Side-chain requirements for a minibinder against a Flavobacteriales four helix bundle protein

A helical protein surface poses a chemical problem for a binder, because much of its backbone is already hydrogen bonded and recognition depends largely on side chains. The site considered here, on a four helix bundle protein from Flavobacteriales, mixes aromatic and aliphatic groups with amides, charges and neighbouring loops. A binder must cover the nonpolar parts without stranding polar groups away from water.

The target sequence, which may be one domain of the protein, is: MAENFENFKVYQLTLILTKNIFELLSNEALQKEFELSNQLKRAILSISNNIAEGSEYNSNIQFVRFLKYAKGSCAEVRNMLNICEKIYQIDVEQLQKDCKEISVQLSKFIDYLKITSHKKTSNSRN

The starting minibinder, of 86 residues, is: SVPRLTEEELAELAAVMAEAMEKFGRPDLAREFLAAYRRGDRKAMRDVIFEFLADNELPIKTYNFINSREDGDLILSYLKRFLEED

Predicted structure:
């Protein structure tokens, strides 16, 4: 079976977070906050979209770029979860933890790809 | 500037990397890699790893293989430290 983005741990974690964020948006405190909800939906969907799109290029350097875009979207999600907590008094602690874990996993994947894909075979060969 | 892998850490990394080389169709490299490990030749071990990962698909496949393990984060940290010794 060919490896694909659905098998990545970080992609699977992102889909779980996406489901839980869509459930968060059913919270009554957020029912009339249409712009916040739309921005949060865009940001969370952007994480998995960037992972998926980046994995399809025949270039691990390009994949790193898309993983960095996904990490930026994690920051947007984290910001909006902070808004839910601080302004709307919603308990989002687990969602905040899950978002941070995804960011960590993206950073680890980025670092791995940089060191394994950018290095030439060792040295001195001209 | 991370410290070099201990002998125990290197043994764990070597087992996982040889398994990956076998899984992805390079038992020849797995044998060369383990021979380098047994003689203590860290540079040769890194050279085999980079030869194994030369195809664009293999870094991603190997990452997923390692990261699917319960100790995947730890093994990936060993790999990063080991490759940075070069």
């Amino acid at each position: 079976m060919a490896e694909n983005f659905e098998n990545f741990k970080v992609y699977q974690l992102t889909l779980i977070l996406t489901k839980n964020i869509f459930e968060l948006l059913s919270n009554e405190a957020l029912q009339k906050e249409f712009e916040l909800s739309n921005q949060l939906k865009r940001a969370i969907l952007s994480i998995s979209n960037n992972i998926a799109e980046g994995s399809e290029y025949n270039s691990n350097i390009q994949f790193v770029r898309f993983l960095k875009y996904a990490k930026g979207s994690c920051a947007e999600v984290r910001n909006m979860l902070n808004i839910c907590e601080k302004i709307y008094q919603i308990d989002v602690e687990q969602l905040q933890k899950d978002c941070k874990e995804i960011s960590v996993q993206l950073s680890k994947f980025i670092d791995y790809l940089k060191i394994t894909s950018h290095k030439k075979t060792s040295n001195s060969r001209n | 500037s991370v410290p070099r892998l201990t002998e125990e850490e290197l043994a764990e990394l070597a087992a996982v990397m040889a398994e990956a080389m076998e899984k992805f169709g390079r038992p020849d490299l797995a044998r060369e890699f383990l021979a380098a490990y047994r003689r203590g030749d860290r540079k040769a071990m890194r050279d085999v790893i980079f030869e194994f990962l030369a195809d664009n698909e293999l870094p991603i496949k190997t990452y997923n293989f390692i990261n699917s393990r319960e100790d995947g984060d730890l093994i990936l940290s060993y790999l990063k430290r080991f490759l940075e010794e070069d």

All structures and statements about binding here come from computation, not from experiment.

The starting design engages the target mainly through helices 4 and 5. Binder Ile60 lies against target Phe8, Asn60 and Phe63, while binder Tyr63, Leu76 and Leu79 gather around target Tyr112. Binder Asp73 forms a salt bridge with target Lys108. Each mutant is made from, and compared with, the baseline, meaning the best design so far. Edits always refer to binder positions.

1. N64Q/N67S/E84W makes the modelled interaction weaker. In helix 4, the longer Gln64 still touches target Glu3 and Asn7, but lacks the hydrogen bond to Glu3 and the contact with Phe8 that Asn64 makes. The small Ser67 scarcely reaches target Lys9, and binder Phe50 leaves target Lys119. Trp84 adds contact with target Ile115 from helix 5, apparently too little to compensate. The starting design remains the baseline.

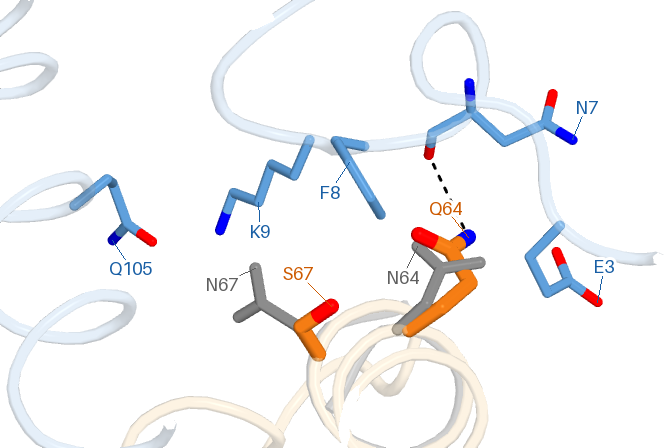
N64Q/N67S near target Glu3, Asn7, Phe8 and Lys9, with old side chains in gray, new ones in orange and target residues in blue. Throughout, dashed lines are the polar contacts of just the one model drawn; the description keeps to bonds found in a majority of the models.

2. With L53V/Y63I/N64E, predicted affinity falls sharply, and no reliable binding geometry emerges. The edits shorten the leucine that rests on target Thr116, remove the ring that meets target Phe109 and Tyr112, and introduce a carboxylate where Asn64 bonds to target Glu3. Lost packing and charge repulsion are both plausible causes, and the edits are discarded.

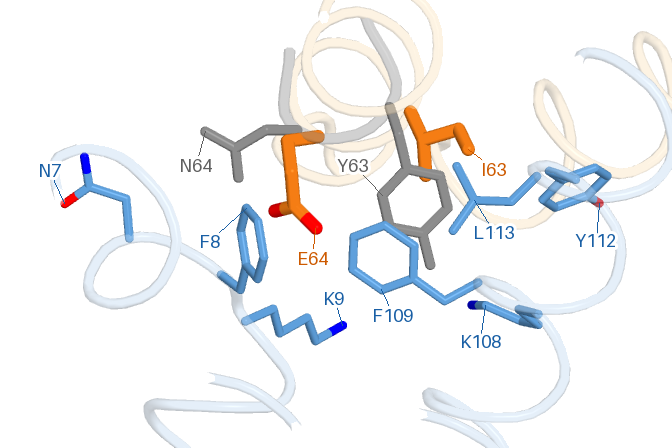
Y63I/N64E with target Asn7, Phe8, Phe109 and Tyr112.

3. E12K/N64H/E84L leaves predicted affinity about the same. His64 exchanges the contacts with target Glu3 and Phe8 for a hydrogen bond to the backbone of target Asn7. Leu84 settles against target Ile115, while position 12, in helix 1, has no lasting target contact with either charge. The original bond to Glu3 thus seems replaceable, but the baseline stands.

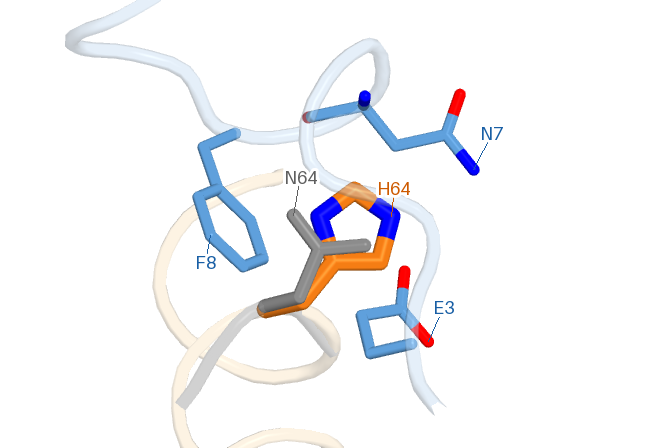
N64H beside target Glu3, Asn7 and Phe8.

4. P59N/N64Q is a better predicted binder. In helix 4, Pro59 hydrogen bonds to target Tyr112 only through its backbone. Asn59 keeps that bond, lies against the tyrosine and adds side-chain hydrogen bonds to both Tyr112 and target Thr116, whose hydroxyls suit an amide. Gln64 touches target Phe8 but gives up Glu3 and Asn7. Nearby, binder Asn56 gains packing on target Asn60, and binder Tyr63 loses its backbone bond. Since N64Q also appears in the weaker mutant 1, Asn59 is the likelier source of the gain, though it is not tested alone. Both edits enter the baseline.

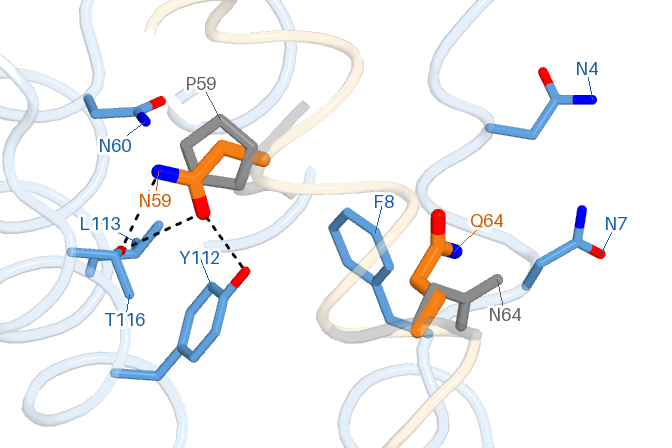
P59N/N64Q among target Phe8, Asn60, Tyr112 and Thr116.

5. Predicted affinity falls with K43T/N59M. Met59 covers target Tyr112 and Thr116 and retains the backbone bond, but its thioether does not reproduce the amide's hydrogen bonds. Binder Asn56 also loses its packing on target Asn60. Position 43, in helix 3, has no persistent target contact before or after, so the result suggests that position 59 needs polar bonding as well as bulk. Neither edit is kept.

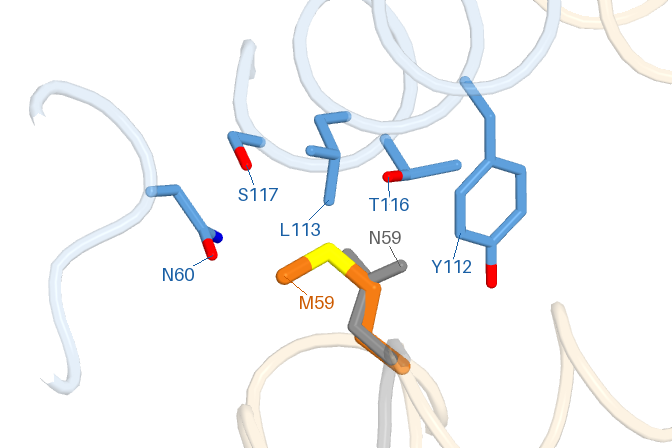
N59M beside target Asn60, Tyr112 and Thr116.

6. L76K/L83I is a much poorer predicted binder. Both edits lie in helix 5. Leu76 rests on target Tyr112, whereas Lys76 leaves the ring and only grazes target Lys108, a like charge. Ile83 makes just marginal contact with target Ile115 and Thr116, where Leu83 sits against Ile115. The loss of nonpolar cover probably explains the result, and the baseline is unchanged.

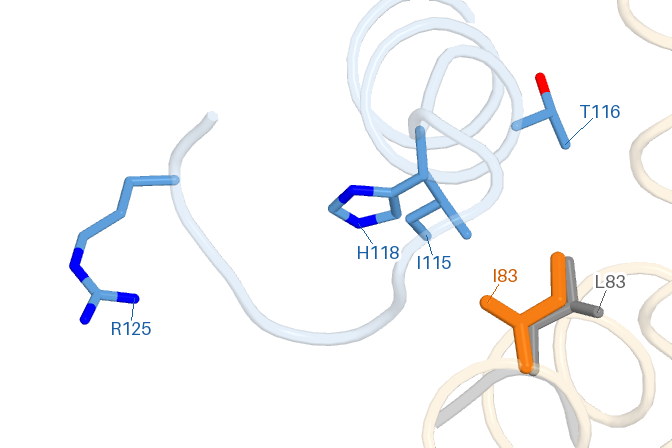
L83I near target Ile115 and Thr116.

7. The modelled interaction gets much weaker with E57D/Y63A. Ala63 touches target Tyr112 and bonds to it through the backbone, but a methyl group cannot also reach target Phe109 as the tyrosine does. Asp57, in helix 4, withdraws from target Ala2 and from the like charge of Glu3. That should relieve some repulsion, making the missing ring the more likely cause. The edits are dropped.

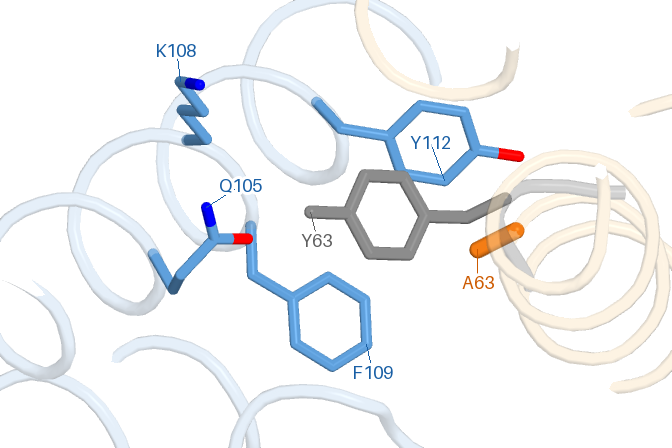
Y63A facing target Lys108, Phe109 and Tyr112.

8. R46I/F50R raises predicted affinity. Both positions are in helix 3, and neither Arg46 nor Ile46 holds a steady contact with the target. Phe50 lies on target Thr116, while Arg50 only brushes target Ile115 and Lys119. These contacts do not explain the improvement, and the two edits cannot be separated. The pair is carried forward.

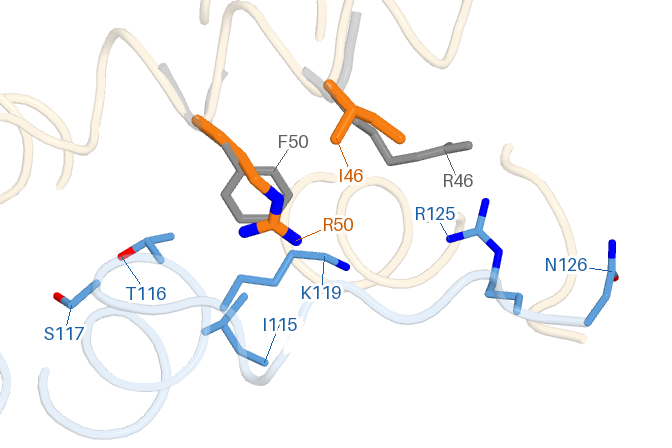
R46I/F50R near target Ile115, Thr116, Lys119 and Arg125.

9. For N56R/Q64M/L76F, the modelled interaction gets stronger. Asn56, in helix 4, bonds to target Asn60 and the backbone of Asn58. The longer Arg56 reaches the backbone of target Ser55 and Tyr57, lies along Asn58 and Asn60, and also bonds to Asn60. Its guanidinium group is well suited to exposed carbonyls. Met64 gives up contact with target Glu3 and a bond to the Asn7 backbone, but offers a flexible nonpolar chain to Asn7 and Phe8. Phe76 spans target Tyr112 and Lys108, extending the cover given by leucine. Binder Lys61 and Tyr63 lose some contacts. The edits share the credit, and all three join the baseline.

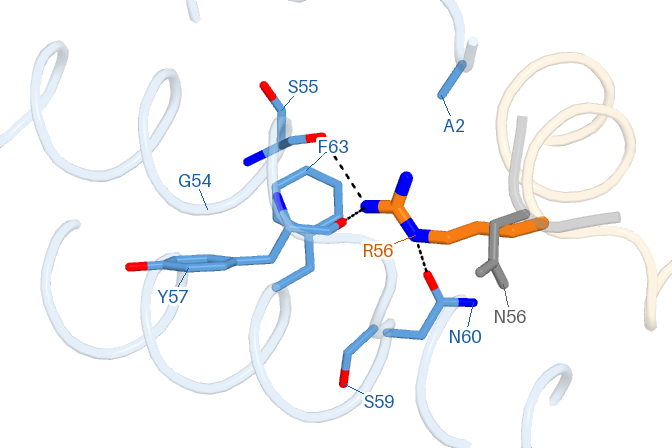
N56R beside target Ser55, Tyr57, Asn60 and Phe63.

10. I60V/M64I lowers predicted affinity greatly and yields no dependable model of the complex. In the baseline, Ile60 fits against target Glu3, Phe8 and Phe63, with Met64 also on Phe8. Valine is shorter than isoleucine, and the branched Ile64 is less adaptable than methionine. Both edits preserve hydrophobicity, so reach and shape appear to matter here. Neither is adopted.

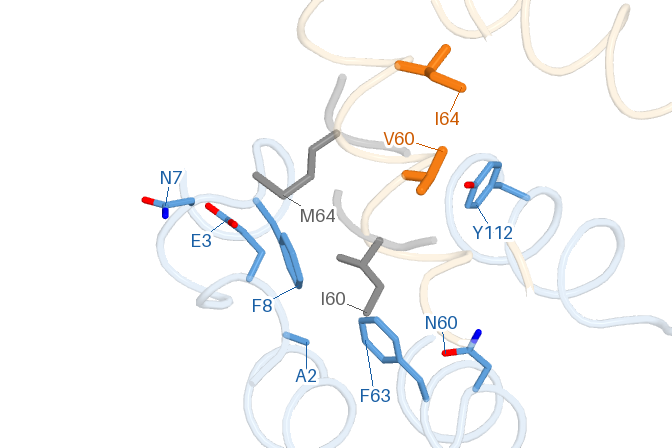
I60V/M64I, with the mutant laid onto the baseline pose, near target Asn7, Phe8 and Phe63.

11. Y63H/L79I gives a poorer predicted binder. His63 still meets target Phe109 and Tyr112 and adds a backbone bond to the latter, but its ring is smaller and more polar. In helix 5, Ile79 leaves Tyr112 and hardly touches target Thr116. Binder Asn67 and Phe76 also lose their contacts with target Lys108. Looser packing in this region is a reasonable explanation, and the baseline is retained.

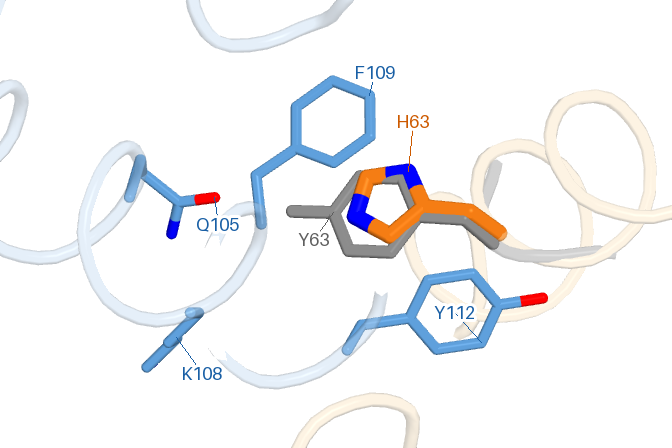
Y63H with target Gln105, Lys108, Phe109 and Tyr112.

12. Predicted affinity drops steeply with E51T/Y63K. Thr51, in helix 3, cannot keep the salt bridge from Glu51 to target Arg125. Lys63 runs along target Phe109, Tyr112 and Leu113 and bonds to the backbone of Tyr112, Leu113 and Ile115, but the binder shifts position. Binder Leu53 leaves target Thr116, and binder Arg56 loses target Tyr57 and Asn58. New contacts, including those of binder Arg50 with target Ser117, apparently fail to repay this disruption. The mutant is set aside.

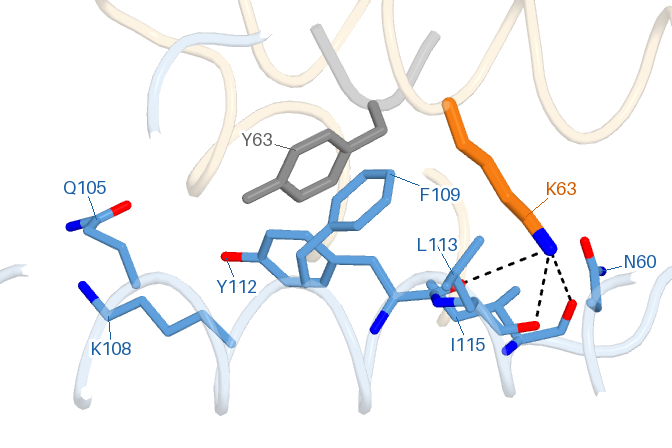
Y63K among target Phe109, Tyr112, Leu113 and Ile115.

13. I60R/T62W makes the modelled interaction far weaker. Arg60 still touches target Phe8 and bonds to the backbone of Ser55, but abandons Glu3 and Phe63. Binder Arg56 meanwhile loses its bonds to target Tyr57 and Asn60, perhaps because the arginines compete for the same region. Trp62, also in helix 4, reaches target Tyr112 more fully than threonine does, yet this does not rescue the mutant. The baseline stays.

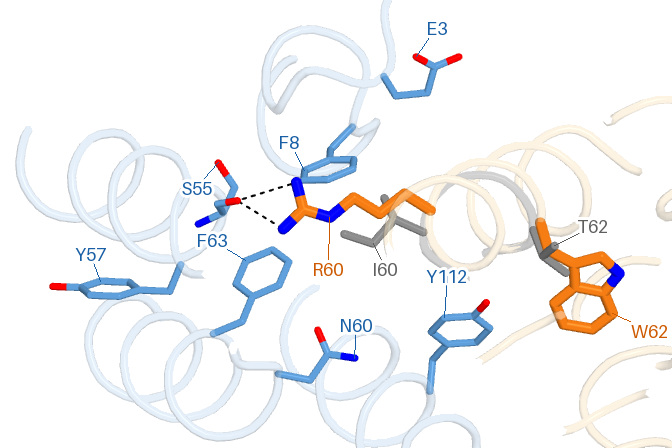
I60R/T62W with target Phe8, Ser55, Phe63 and Tyr112.

14. N59Q/L83I produces little change in predicted affinity. Gln59 keeps the backbone bond and packing with target Tyr112, while its longer amide bonds to target Asn60, Thr116 and Ser117. Either amide therefore seems suitable. Ile83 maintains contact with target Ile115, which points to L76K as the main liability in mutant 6, although the baselines differ. These edits are not carried forward.

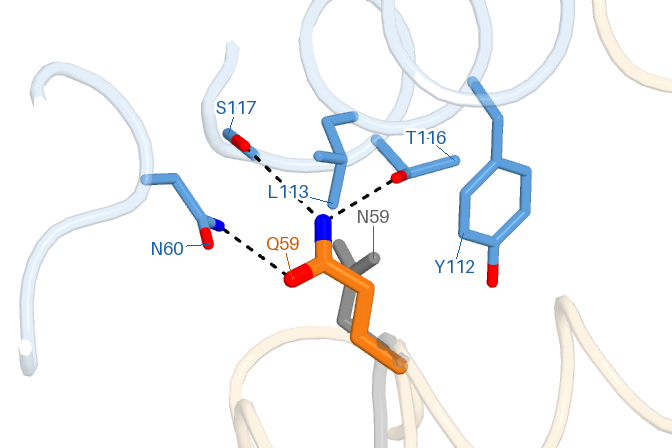
N59Q near target Asn60, Tyr112, Thr116 and Ser117.

15. With R56P/F76Y, predicted affinity falls. Proline has no hydrogen bond donor, and Pro56 retains only glancing contact with target Asn58 and Asn60 in place of the arginine's network. Tyr76 stays on target Tyr112 and bonds to Asp111, but leaves Lys108. Binder Asn67 also loses Lys108, and binder Leu79 loses Tyr112. Either edit could contribute, and both are discarded.

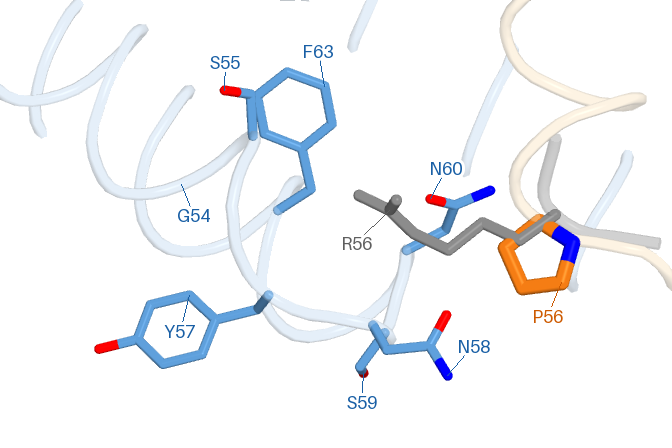
R56P beside target Ser55, Tyr57, Asn58 and Asn60.

16. E57L/L83F is about equal to the baseline as a predicted binder. Leu57 lies against target Ala2 and Glu3, whereas Glu57 merely skims Met1. Phe83 contacts target Ile115 just as leucine does. Extra nonpolar surface at these margins seems to bring little, and the baseline is kept.

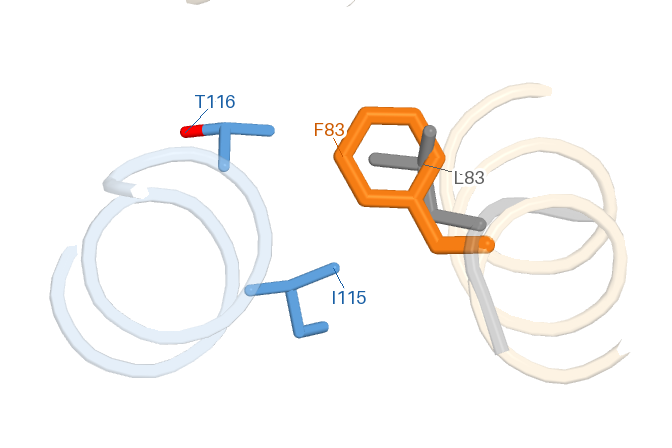
L83F next to target Ile115 and Thr116.

17. The modelled interaction gets much weaker with R56L/Y63W/D73Q, which has no credible bound arrangement. Leucine cannot make the bonds from Arg56 to target Ser55, Tyr57 and Asn60. Tryptophan may be too large for the place of Tyr63 against target Phe109 and Tyr112, and neutral Gln73 removes the salt bridge from helix 5 to target Lys108. Their separate effects are unknown, and none is retained.

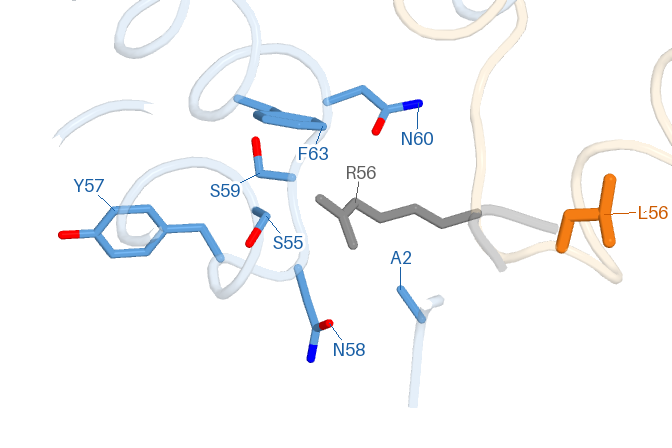
R56L, with the mutant laid onto the baseline pose, near target Ser55, Tyr57, Asn58 and Asn60.

18. K61R/L79F/L83M leaves predicted affinity essentially unchanged. Lys61, in helix 4, hardly meets target Glu3, while Arg61 lies against it and bonds to the backbone of Met1. Phe79 extends from target Tyr112 to Ile115 and Thr116, and Met83 preserves the contact with Ile115. The added contacts bring no evident benefit, so the baseline stands.

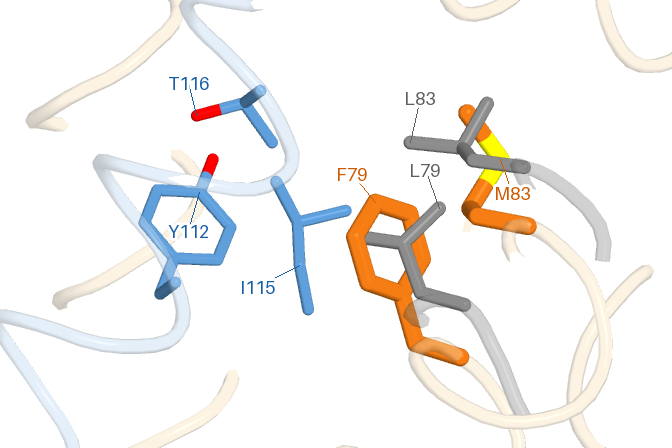
L79F/L83M against target Tyr112, Ile115 and Thr116.

The best design overall is mutant 9, a far better predicted binder than the starting design, with a confidently modelled interface. It differs from the start by R46I/F50R/N56R/P59N/N64M/L76F.

Its sequence is: SVPRLTEEELAELAAVMAEAMEKFGRPDLAREFLAAYRRGDRKAMIDVIREFLADRELNIKTYMFINSREDGDLIFSYLKRFLEED

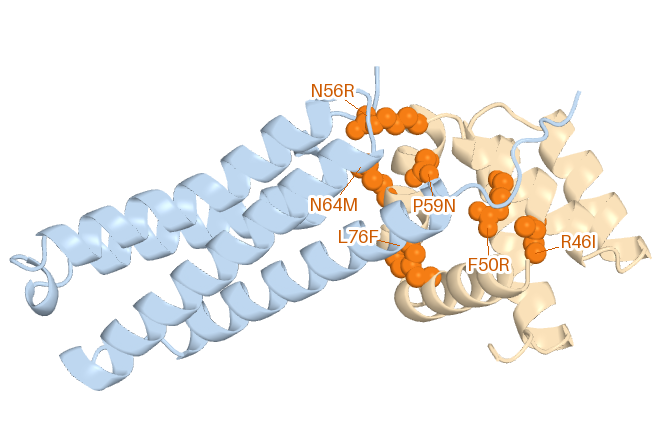
The final complex, with the target in pale blue, the binder in pale orange and side chains that differ from the start as orange spheres.

The predictions favor a binder that covers two aromatic patches and hydrogen bonds to the polar groups beside them, although every mutant combines edits and preferences at single positions remain inferences. Target Phe8 and Phe63 are best served by isoleucine at binder position 60, with the flexible Met64 alongside on Phe8. Target Phe109 and Tyr112 favor tyrosine at binder position 63, with nonpolar Phe76 and Leu79 completing the cover of Tyr112. An amide at binder position 59 suits target Thr116 and its neighbours, and arginine at 56 suits the target backbone from Ser55 to Tyr57 together with Asn60.

Around this core, the favored model pairs binder Asp73 with target Lys108, and binder Glu32 and Glu51 with target Arg125. Binder Asn67 bonds to target Gln105 and Lys108, and binder Arg50 to the backbone of target His118. Position 83 accepts several nonpolar side chains against target Ile115. The predictions argue against positive charge at binder positions 60, 63 and 76, against replacing Tyr63 or shortening Ile60, and against exchanging the hydrogen-bonding side chains at 56 and 59 for nonpolar ones.